The binder covers a largely β-strand surface of a nuclear transport factor 2 family protein from Bacteroidota, along with the loops beside it. Structures and outcomes here are computed rather than measured, each effect coming from a comparison of predicted interfaces.

Target: MKRIVSVIVVLFVVFQLKGQENNQLNRILISAIDSYTTNNKDLVRNKFSLQDTSRYYICMDGLPADFPYGNVQNATFFSLSNLKGIPDSFKHKLKKGINALFISLNISNNQIIITISERIVRRPKKNNLNIAISDWGIFTYEYSCEKQKWELKEPKYGGV

Starting 68-residue minibinder: DLYRRMLAFPKAGLTSSEDELKKKFPGIELVSYRSKDTAVFRDPKTGLEITAEKQDDGRYQVLSMRLR

Computed backbone of the complex, before any changes:
């Protein structure tokens, strides 16, 4: 006779698979961020005079809700989707302009494509927004059935 | 929401046709060239301005977006 233990084991396996999938995606996202910042060592340069040269500004609006922000070293995450809660010091930085990373995720045909866009974002007034596009990186991950893992294809970098 | 669309677009490293720009930003119109290959698109209803470099294949690489 089958026990309730079999149902509990199936539920655990389903939860573990979901957690494993989120962990894999988050590791891939972190890998892409690390690859970009390693390739572009001067992306947070203080040439805008208002940025901490030891830290990266990263917009969190494109990241999963369970993204482990603490696993990205030297990063300050911010959101532009909720402007009411923005600290006054960050409003000042936005008024003068910040150099920030924007991340987009596209999944299709056994590929995970992560696009990292470096932008100068300036919000001088409540209803104004200025966005200048600069450098970018495209990170394509393909699943290898042979190796049972996601592998990064040659990343593509560019700029305007 | 226009604000969110500006933040999400363009996708880095990708060029856009005029039709793709108009799909993402209904009402945008090519209004001038600031230089030989630098096009200016504007939506008069929203005040959105997109500056883009026209590529050899006729697609646009967005350089900046401004909301006044």
């Amino acid at each position: 006779m089958k026990r309730i233990v079999s149902v509990i084991v199936v539920l655990f396996v389903v939860f573990q698979l979901k957690g494993q999938e989120n962990n894999q995606l988050n590791r891939i996202l972190i890998s892409a961020i690390d690859s970009y910042t390693t390739n572009n060592k001067d992306l947070v340069r203080n040439k805008f005079s208002l940025q901490d040269t030891s830290r990266y500004y990263i917009c969190m609006d494109g990241l999963p809700a369970d993204f482990p922000y603490g696993n990205v070293q030297n990063a300050t995450f911010f959101s532009l989707s909720n402007l009411k809660g923005i600290p006054d010091s960050f409003k000042h930085k936005l008024k003068k302009g910040i150099n920030a990373l924007f991340i987009s995720l596209n999944i299709s045909n056994n590929q995970i494509i992560i696009t990292i866009s470096e932008r100068i974002v300036r919000r001088p007034k409540k209803n104004n927004l200025n966005i200048a596009i600069s450098d970018w990186g495209i990170f394509t991950y393909e699943y290898s059935c042979e190796k049972q893992k996601w592998e990064l294809k040659e990343p593509k970098y560019g700029g305007v | 929401d226009l604000y969110r669309r500006m933040l999400a677009f363009p996708k880095a490293g990708l060029t856009s046709s005029e039709d793709e720009l108009k799909k993402k930003f209904p009402g945008i119109e090519l209004v001038s060239y600031r230089s030989k290959d630098t096009a200016v698109f504007r939506d008069p209803k929203t005040g959105l301005e997109i500056t883009a470099e026209k590529q050899d294949d006729g697609r646009y690489q967005v350089l900046s977006m401004r909301l006044r």

The binder's first helix lies against target L80, F102 and L129, the following loop reaches target S117, R119 and W136, and its fourth strand pairs with target L129, I131 and I133. Each variant is made from, and compared with, the best design so far, called the parent.

What does K11→D do in the binder's loop?

Result: Predicted affinity is higher, and this variant becomes the parent. The lysine has no lasting partner, whereas aspartate forms a salt bridge with target R119, hydrogen-bonds to S117 and touches I133. A short, negative side chain probably suits the neighboring arginine better than a positive one.

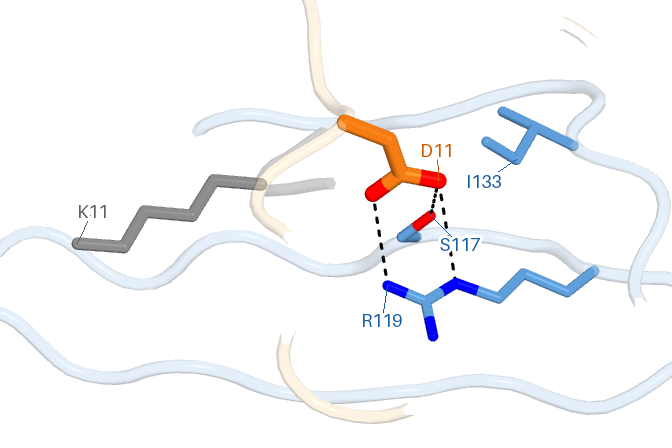
K11→D with target S117, R119 and I133, the old side chain gray, the new one orange and target residues blue. Each close-up shows one of several predicted models, with close polar atoms joined by dashes; a bond that most other predictions lack is treated as absent in the text.

How does L7→Q/A12→P/L63→S fare?

Result: It is much less likely to bind, by the model. In the helix, Q7 trades the nonpolar target L80 and L129 for D61. In the strand, S63 keeps its backbone pairing but leaves target V160. Loop residue P12 touches more of the target than alanine does, yet its neighbor D11 loses both polar links. No single change can be blamed.

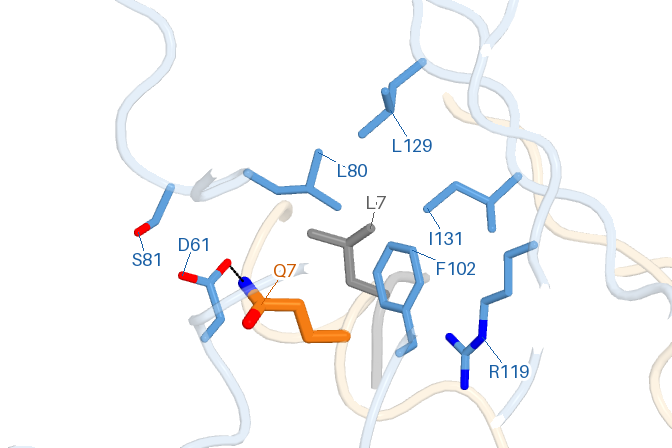
L7→Q among target D61, L80, R119 and L129.

What follows from V62→Y in the fourth strand?

Result: Predicted affinity falls steeply. Valine rests against target I133, but tyrosine only grazes it, and binder D11 loses target S117 and I133. The ring may fit poorly where a compact side chain sits well.

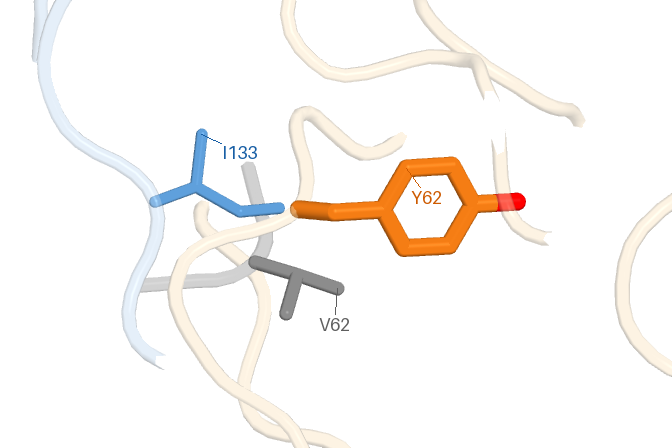
V62→Y beside target I133.

What about L7→Q/F9→I?

Result: The model makes binding less likely. Q7 again gives up target L80 and L129, now for D61 and F102. In the loop, I9 leans on target R119 but lacks the backbone hydrogen bond that F9 makes to it. Either loss could matter.

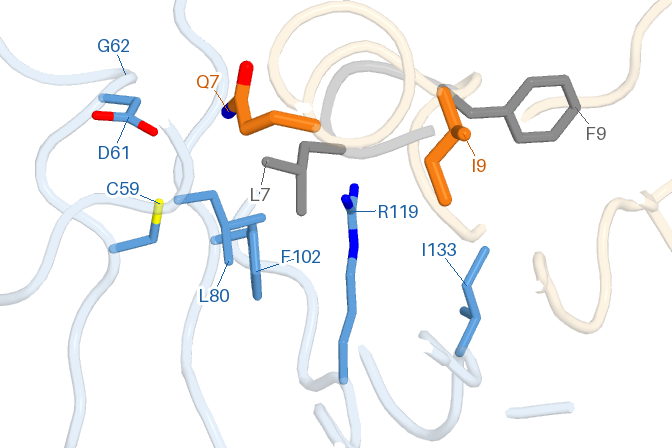
L7→Q/F9→I with target D61, L80, F102 and R119.

How does G13→L/V62→L compare with the parent?

Result: Its predicted affinity is far lower. Loop residue G13 skims target W136, while L13 finds no regular partner. L62 touches target I133 as valine does. The cost may be indirect, since binder F9, D11 and M65 each lose a contact.

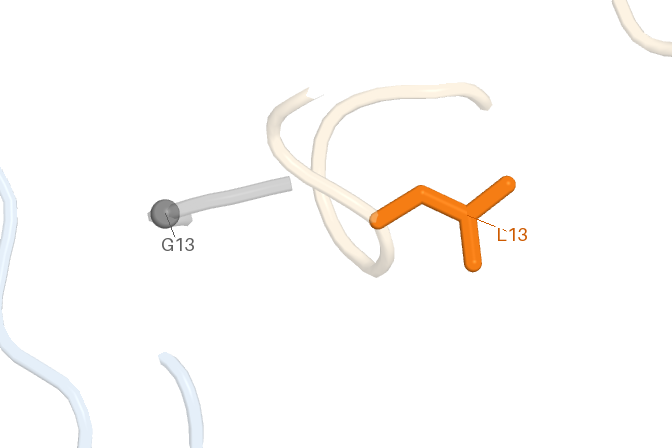
G13→L, with the old binder laid onto the new pose.

What does R4→A do in the helix?

Result: Predicted affinity is about the same, and the parent stays. Neither side chain engages the target consistently, which probably explains the indifference.

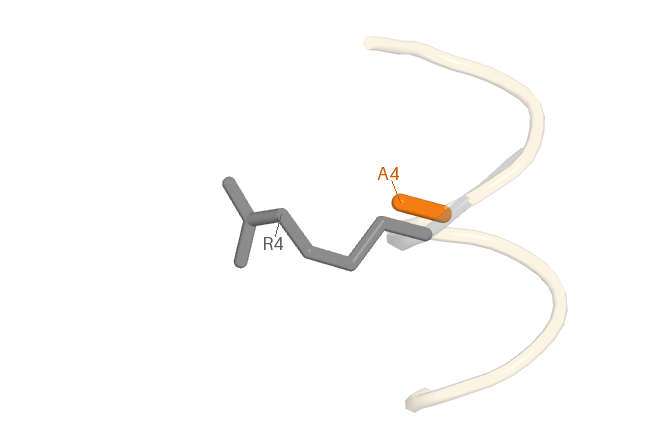
R4→A, with no target residue near enough to draw.

What happens with M65→T in the strand?

Result: Binding becomes much less likely, by the model. The backbone still pairs with target I131, but threonine loses methionine's nonpolar contact with it, and binder F9 and D11 lose hydrogen bonds. A longer, flexible side chain may help seat the binder.

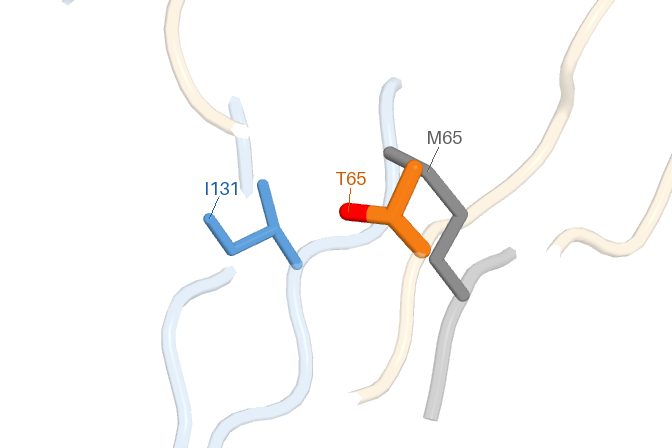
M65→T next to target I131.

And M6→Y in the helix?

Result: Predicted affinity is much lower. Methionine lies against target L129, whereas tyrosine reaches D61, L80, F102 and I131 instead. Binder L7 loses target L80, and both L7 and F9 lose backbone hydrogen bonds to target R119. Here the ring seems to gain contacts at its neighbors' expense.

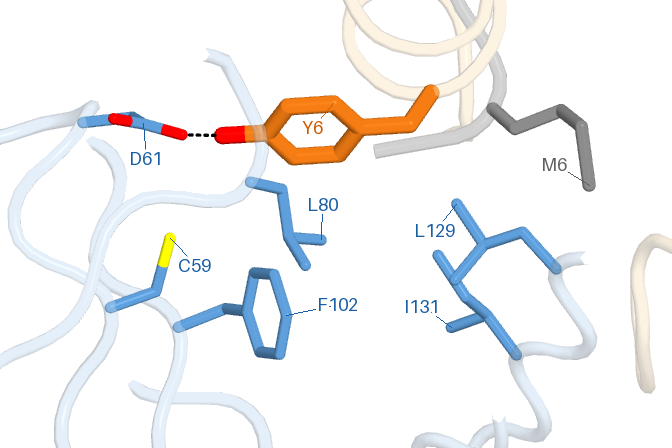
M6→Y among target D61, L80, F102, L129 and I131.

What comes of L7→W/F9→E?

Result: By the model, this variant is far less likely to bind. W7 keeps target L80 and adds D61 and F102, but loses L129 and the backbone bond to R119. Despite its negative charge, E9 only brushes target R119, and its backbone bond is gone too.

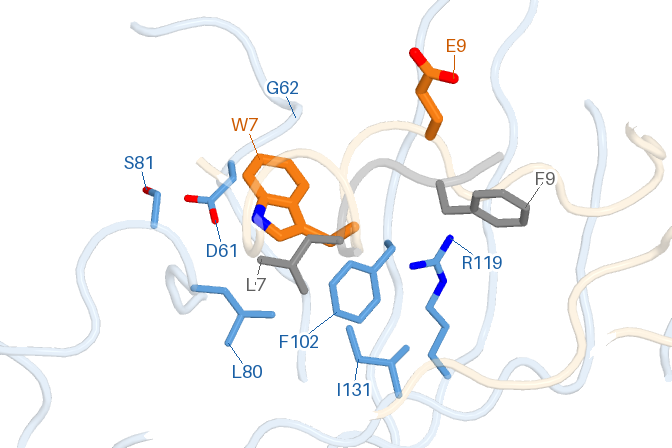
L7→W/F9→E with target D61, L80, F102 and R119.

How does D11→L/V62→P/L67→F turn out?

Result: Predicted affinity drops sharply. L11 cannot make aspartate's side-chain bonds to target S117 and R119, and P62, a poor fit for most strands, nearly loses target I133. F67 adds nonpolar contact to its backbone pairing with target L129, apparently too little to compensate.

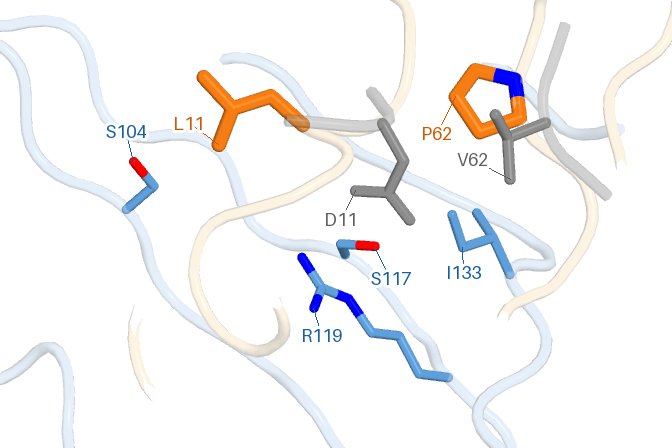
D11→L/V62→P with target S104, S117, R119 and I133.

What is the effect of Y3→R/L7→A in the helix?

Result: The variant is more likely to bind, by the model, and becomes the parent. R3 keeps target L129 and a hydrogen bond to the K126 backbone, but loses L83, N127 and N128 and approaches the like-charged R123. A7 keeps target L80, exchanging L129 and R119 for D61 and F102. Binder R4, M6 and L67 gain contacts, so the helix may settle differently, though neither change is tested alone.

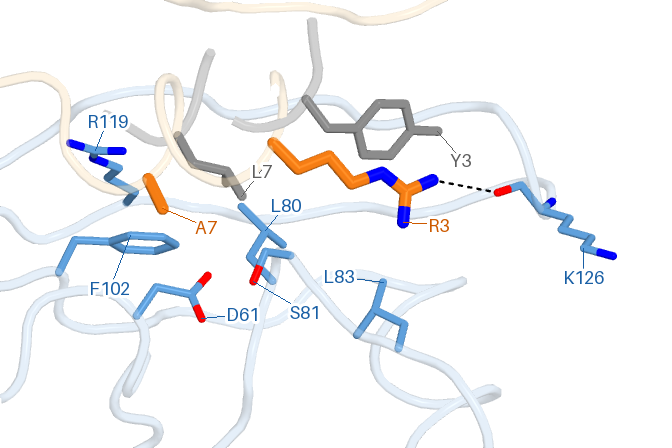
Y3→R/L7→A with target D61, L80, L83, F102 and K126.

What about D1→S/P10→Q/R68→Q?

Result: Predicted affinity rises, and all three changes pass into the new parent. Loop residue Q10 meets target S104, where the parent's proline has no stable contact. At the binder's ends, S1 newly skims target S81, and Q68 stays as marginal to target N127 and N128 as arginine. Q10 is a plausible but unproven contributor.

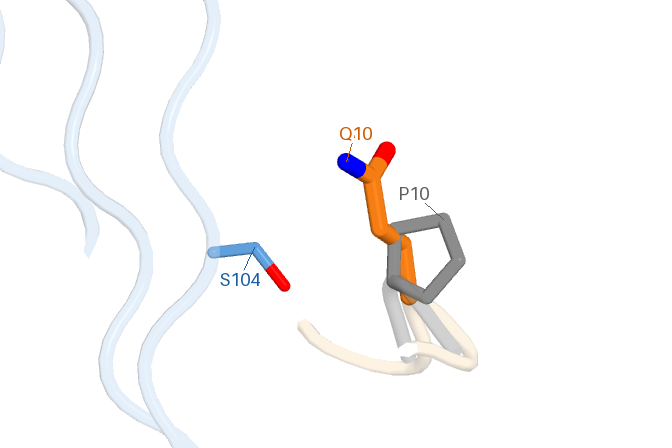
P10→Q beside target S104.

How does D11→M/R66→M fare?

Result: Binding is less likely, by the model. M11 touches target R119 and I133 but forfeits the salt bridge and the hydrogen bond to S117. Strand position 66 meets target N130 either way, so the lost polar bonds are the likelier cause.

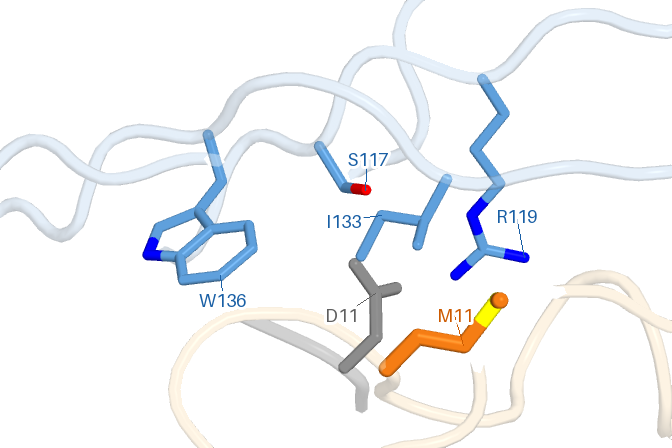
D11→M with target S117, R119, I133 and W136.

What does R3→H/M6→Y do?

Result: It lowers predicted affinity greatly. H3 retains target L80 but leaves L129, while Y6 this time preserves methionine's contacts. Binder R4, A7 and L67 lose contact with target S81, L80 and L129 respectively in their side-chain packing, suggesting a less snug helix.

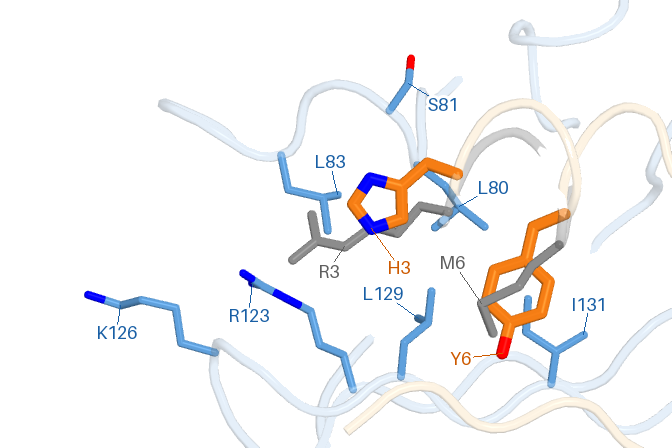
R3→H/M6→Y with target L80, R123, L129 and I131.

And R4→M?

Result: The model finds binding about equally likely, so the parent is kept. Arginine now hydrogen-bonds to target S81, whereas methionine simply rests against S81 and D61. The exchange appears roughly even.

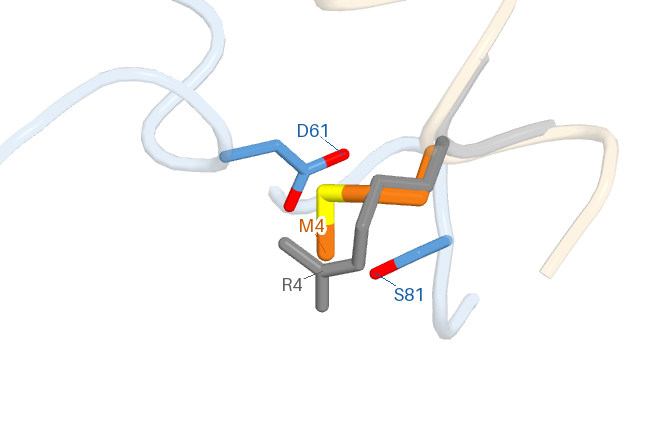
R4→M beside target D61 and S81.

What follows from F9→I/D11→G/S64→A?

Result: Predicted affinity is lower. I9 retains the backbone bond to target R119, and strand position 64 remains peripheral. G11 has no side chain to bond with target S117 or R119, which is probably the main cost.

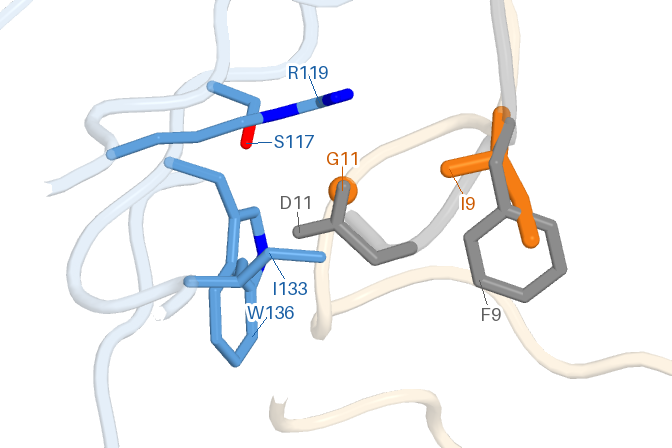
F9→I/D11→G with target S117, R119, I133 and W136.

What happens with A7→L/D11→K?

Result: Restoring these starting residues makes binding far less likely, by the model. L7 regains target L129 and its backbone bond to R119, but binder M6 loses its own bond to that arginine. K11 keeps none of aspartate's contacts, consistent with the earlier single change there.

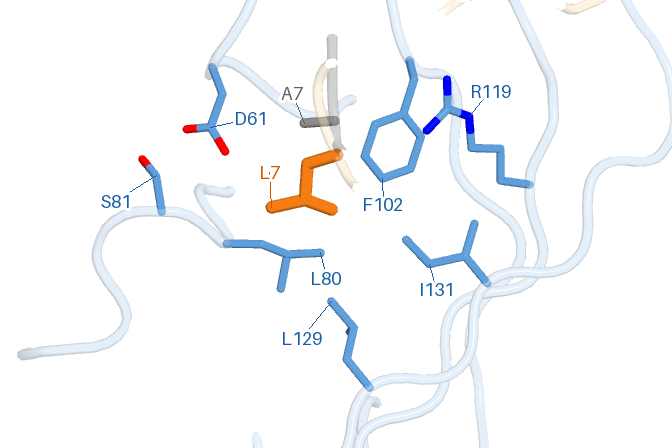
A7→L among target L80, F102, R119 and L129.

How does M6→I/S64→M/L67→W compare?

Result: Its predicted affinity is below the parent's. I6 keeps the backbone bond to target R119 but no longer reaches L129 or I131. M64 remains at the fringe and W67 repeats leucine's contacts, so position 6 is the likeliest source.

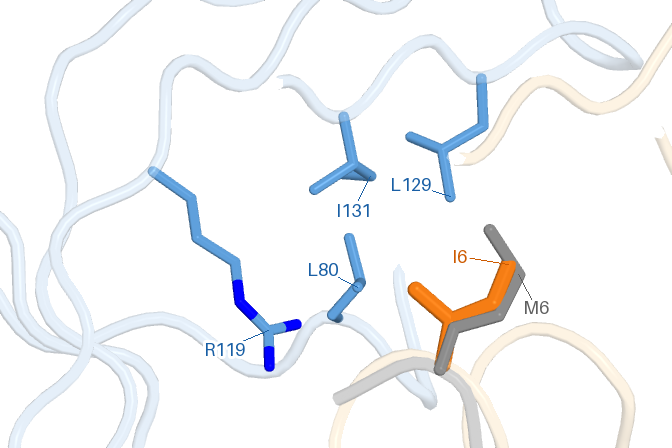
M6→I with target L80, R119, L129 and I131.

What comes of R4→L/F9→N?

Result: The variant is much less likely to bind, by the model. In the parent, R4 hydrogen-bonds to target S81 and the F9 backbone to target R119. The variant cannot be placed reliably, so contacts do not explain the drop.

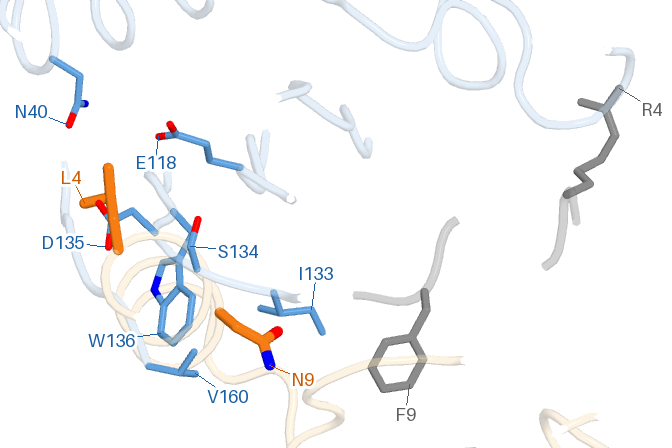
R4→L/F9→N laid onto the parent's pose, with target residues including E118, I133 and W136.

The best design overall carries D1→S/Y3→R/L7→A/P10→Q/K11→D/R68→Q. Its interface is confidently modelled, and its predicted affinity is far higher than the starting design's.

Final sequence: SLRRRMAAFQDAGLTSSEDELKKKFPGIELVSYRSKDTAVFRDPKTGLEITAEKQDDGRYQVLSMRLQ

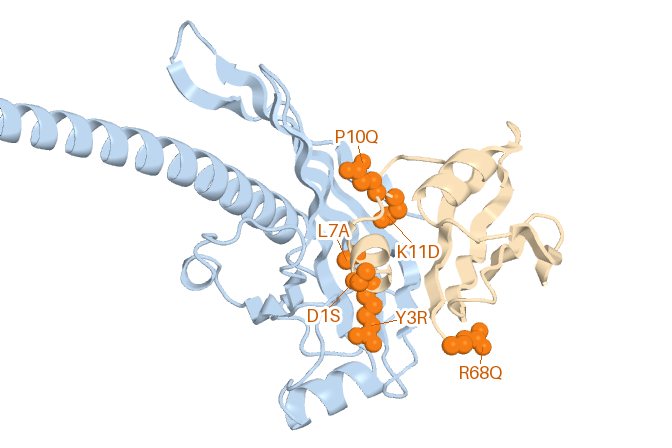
The final complex, with the target pale blue, the binder pale orange and side chains that differ from the start as orange spheres.

What does this target want from a binder?

Most clearly, the predictions favor aspartate at binder position 11, facing target S117 and R119. They favor a strand paired through binder residues 63, 65 and 67 with target I133, I131 and L129, with compact valine at 62 and methionine over threonine at 65. In the helix, they prefer flexible, nonpolar M6 against target L129 and I131, and R3 together with a small A7 near target L80. Binder Q10 may help, and position 4 tolerates alanine or methionine.

The predictions argue against tyrosine at binder position 6 or 62 and lysine at 11. Every variant replacing binder D11 or F9 also has lower predicted affinity, although each carries other changes. New contacts seem to be worth little when they displace the hydrogen bonds around target R119.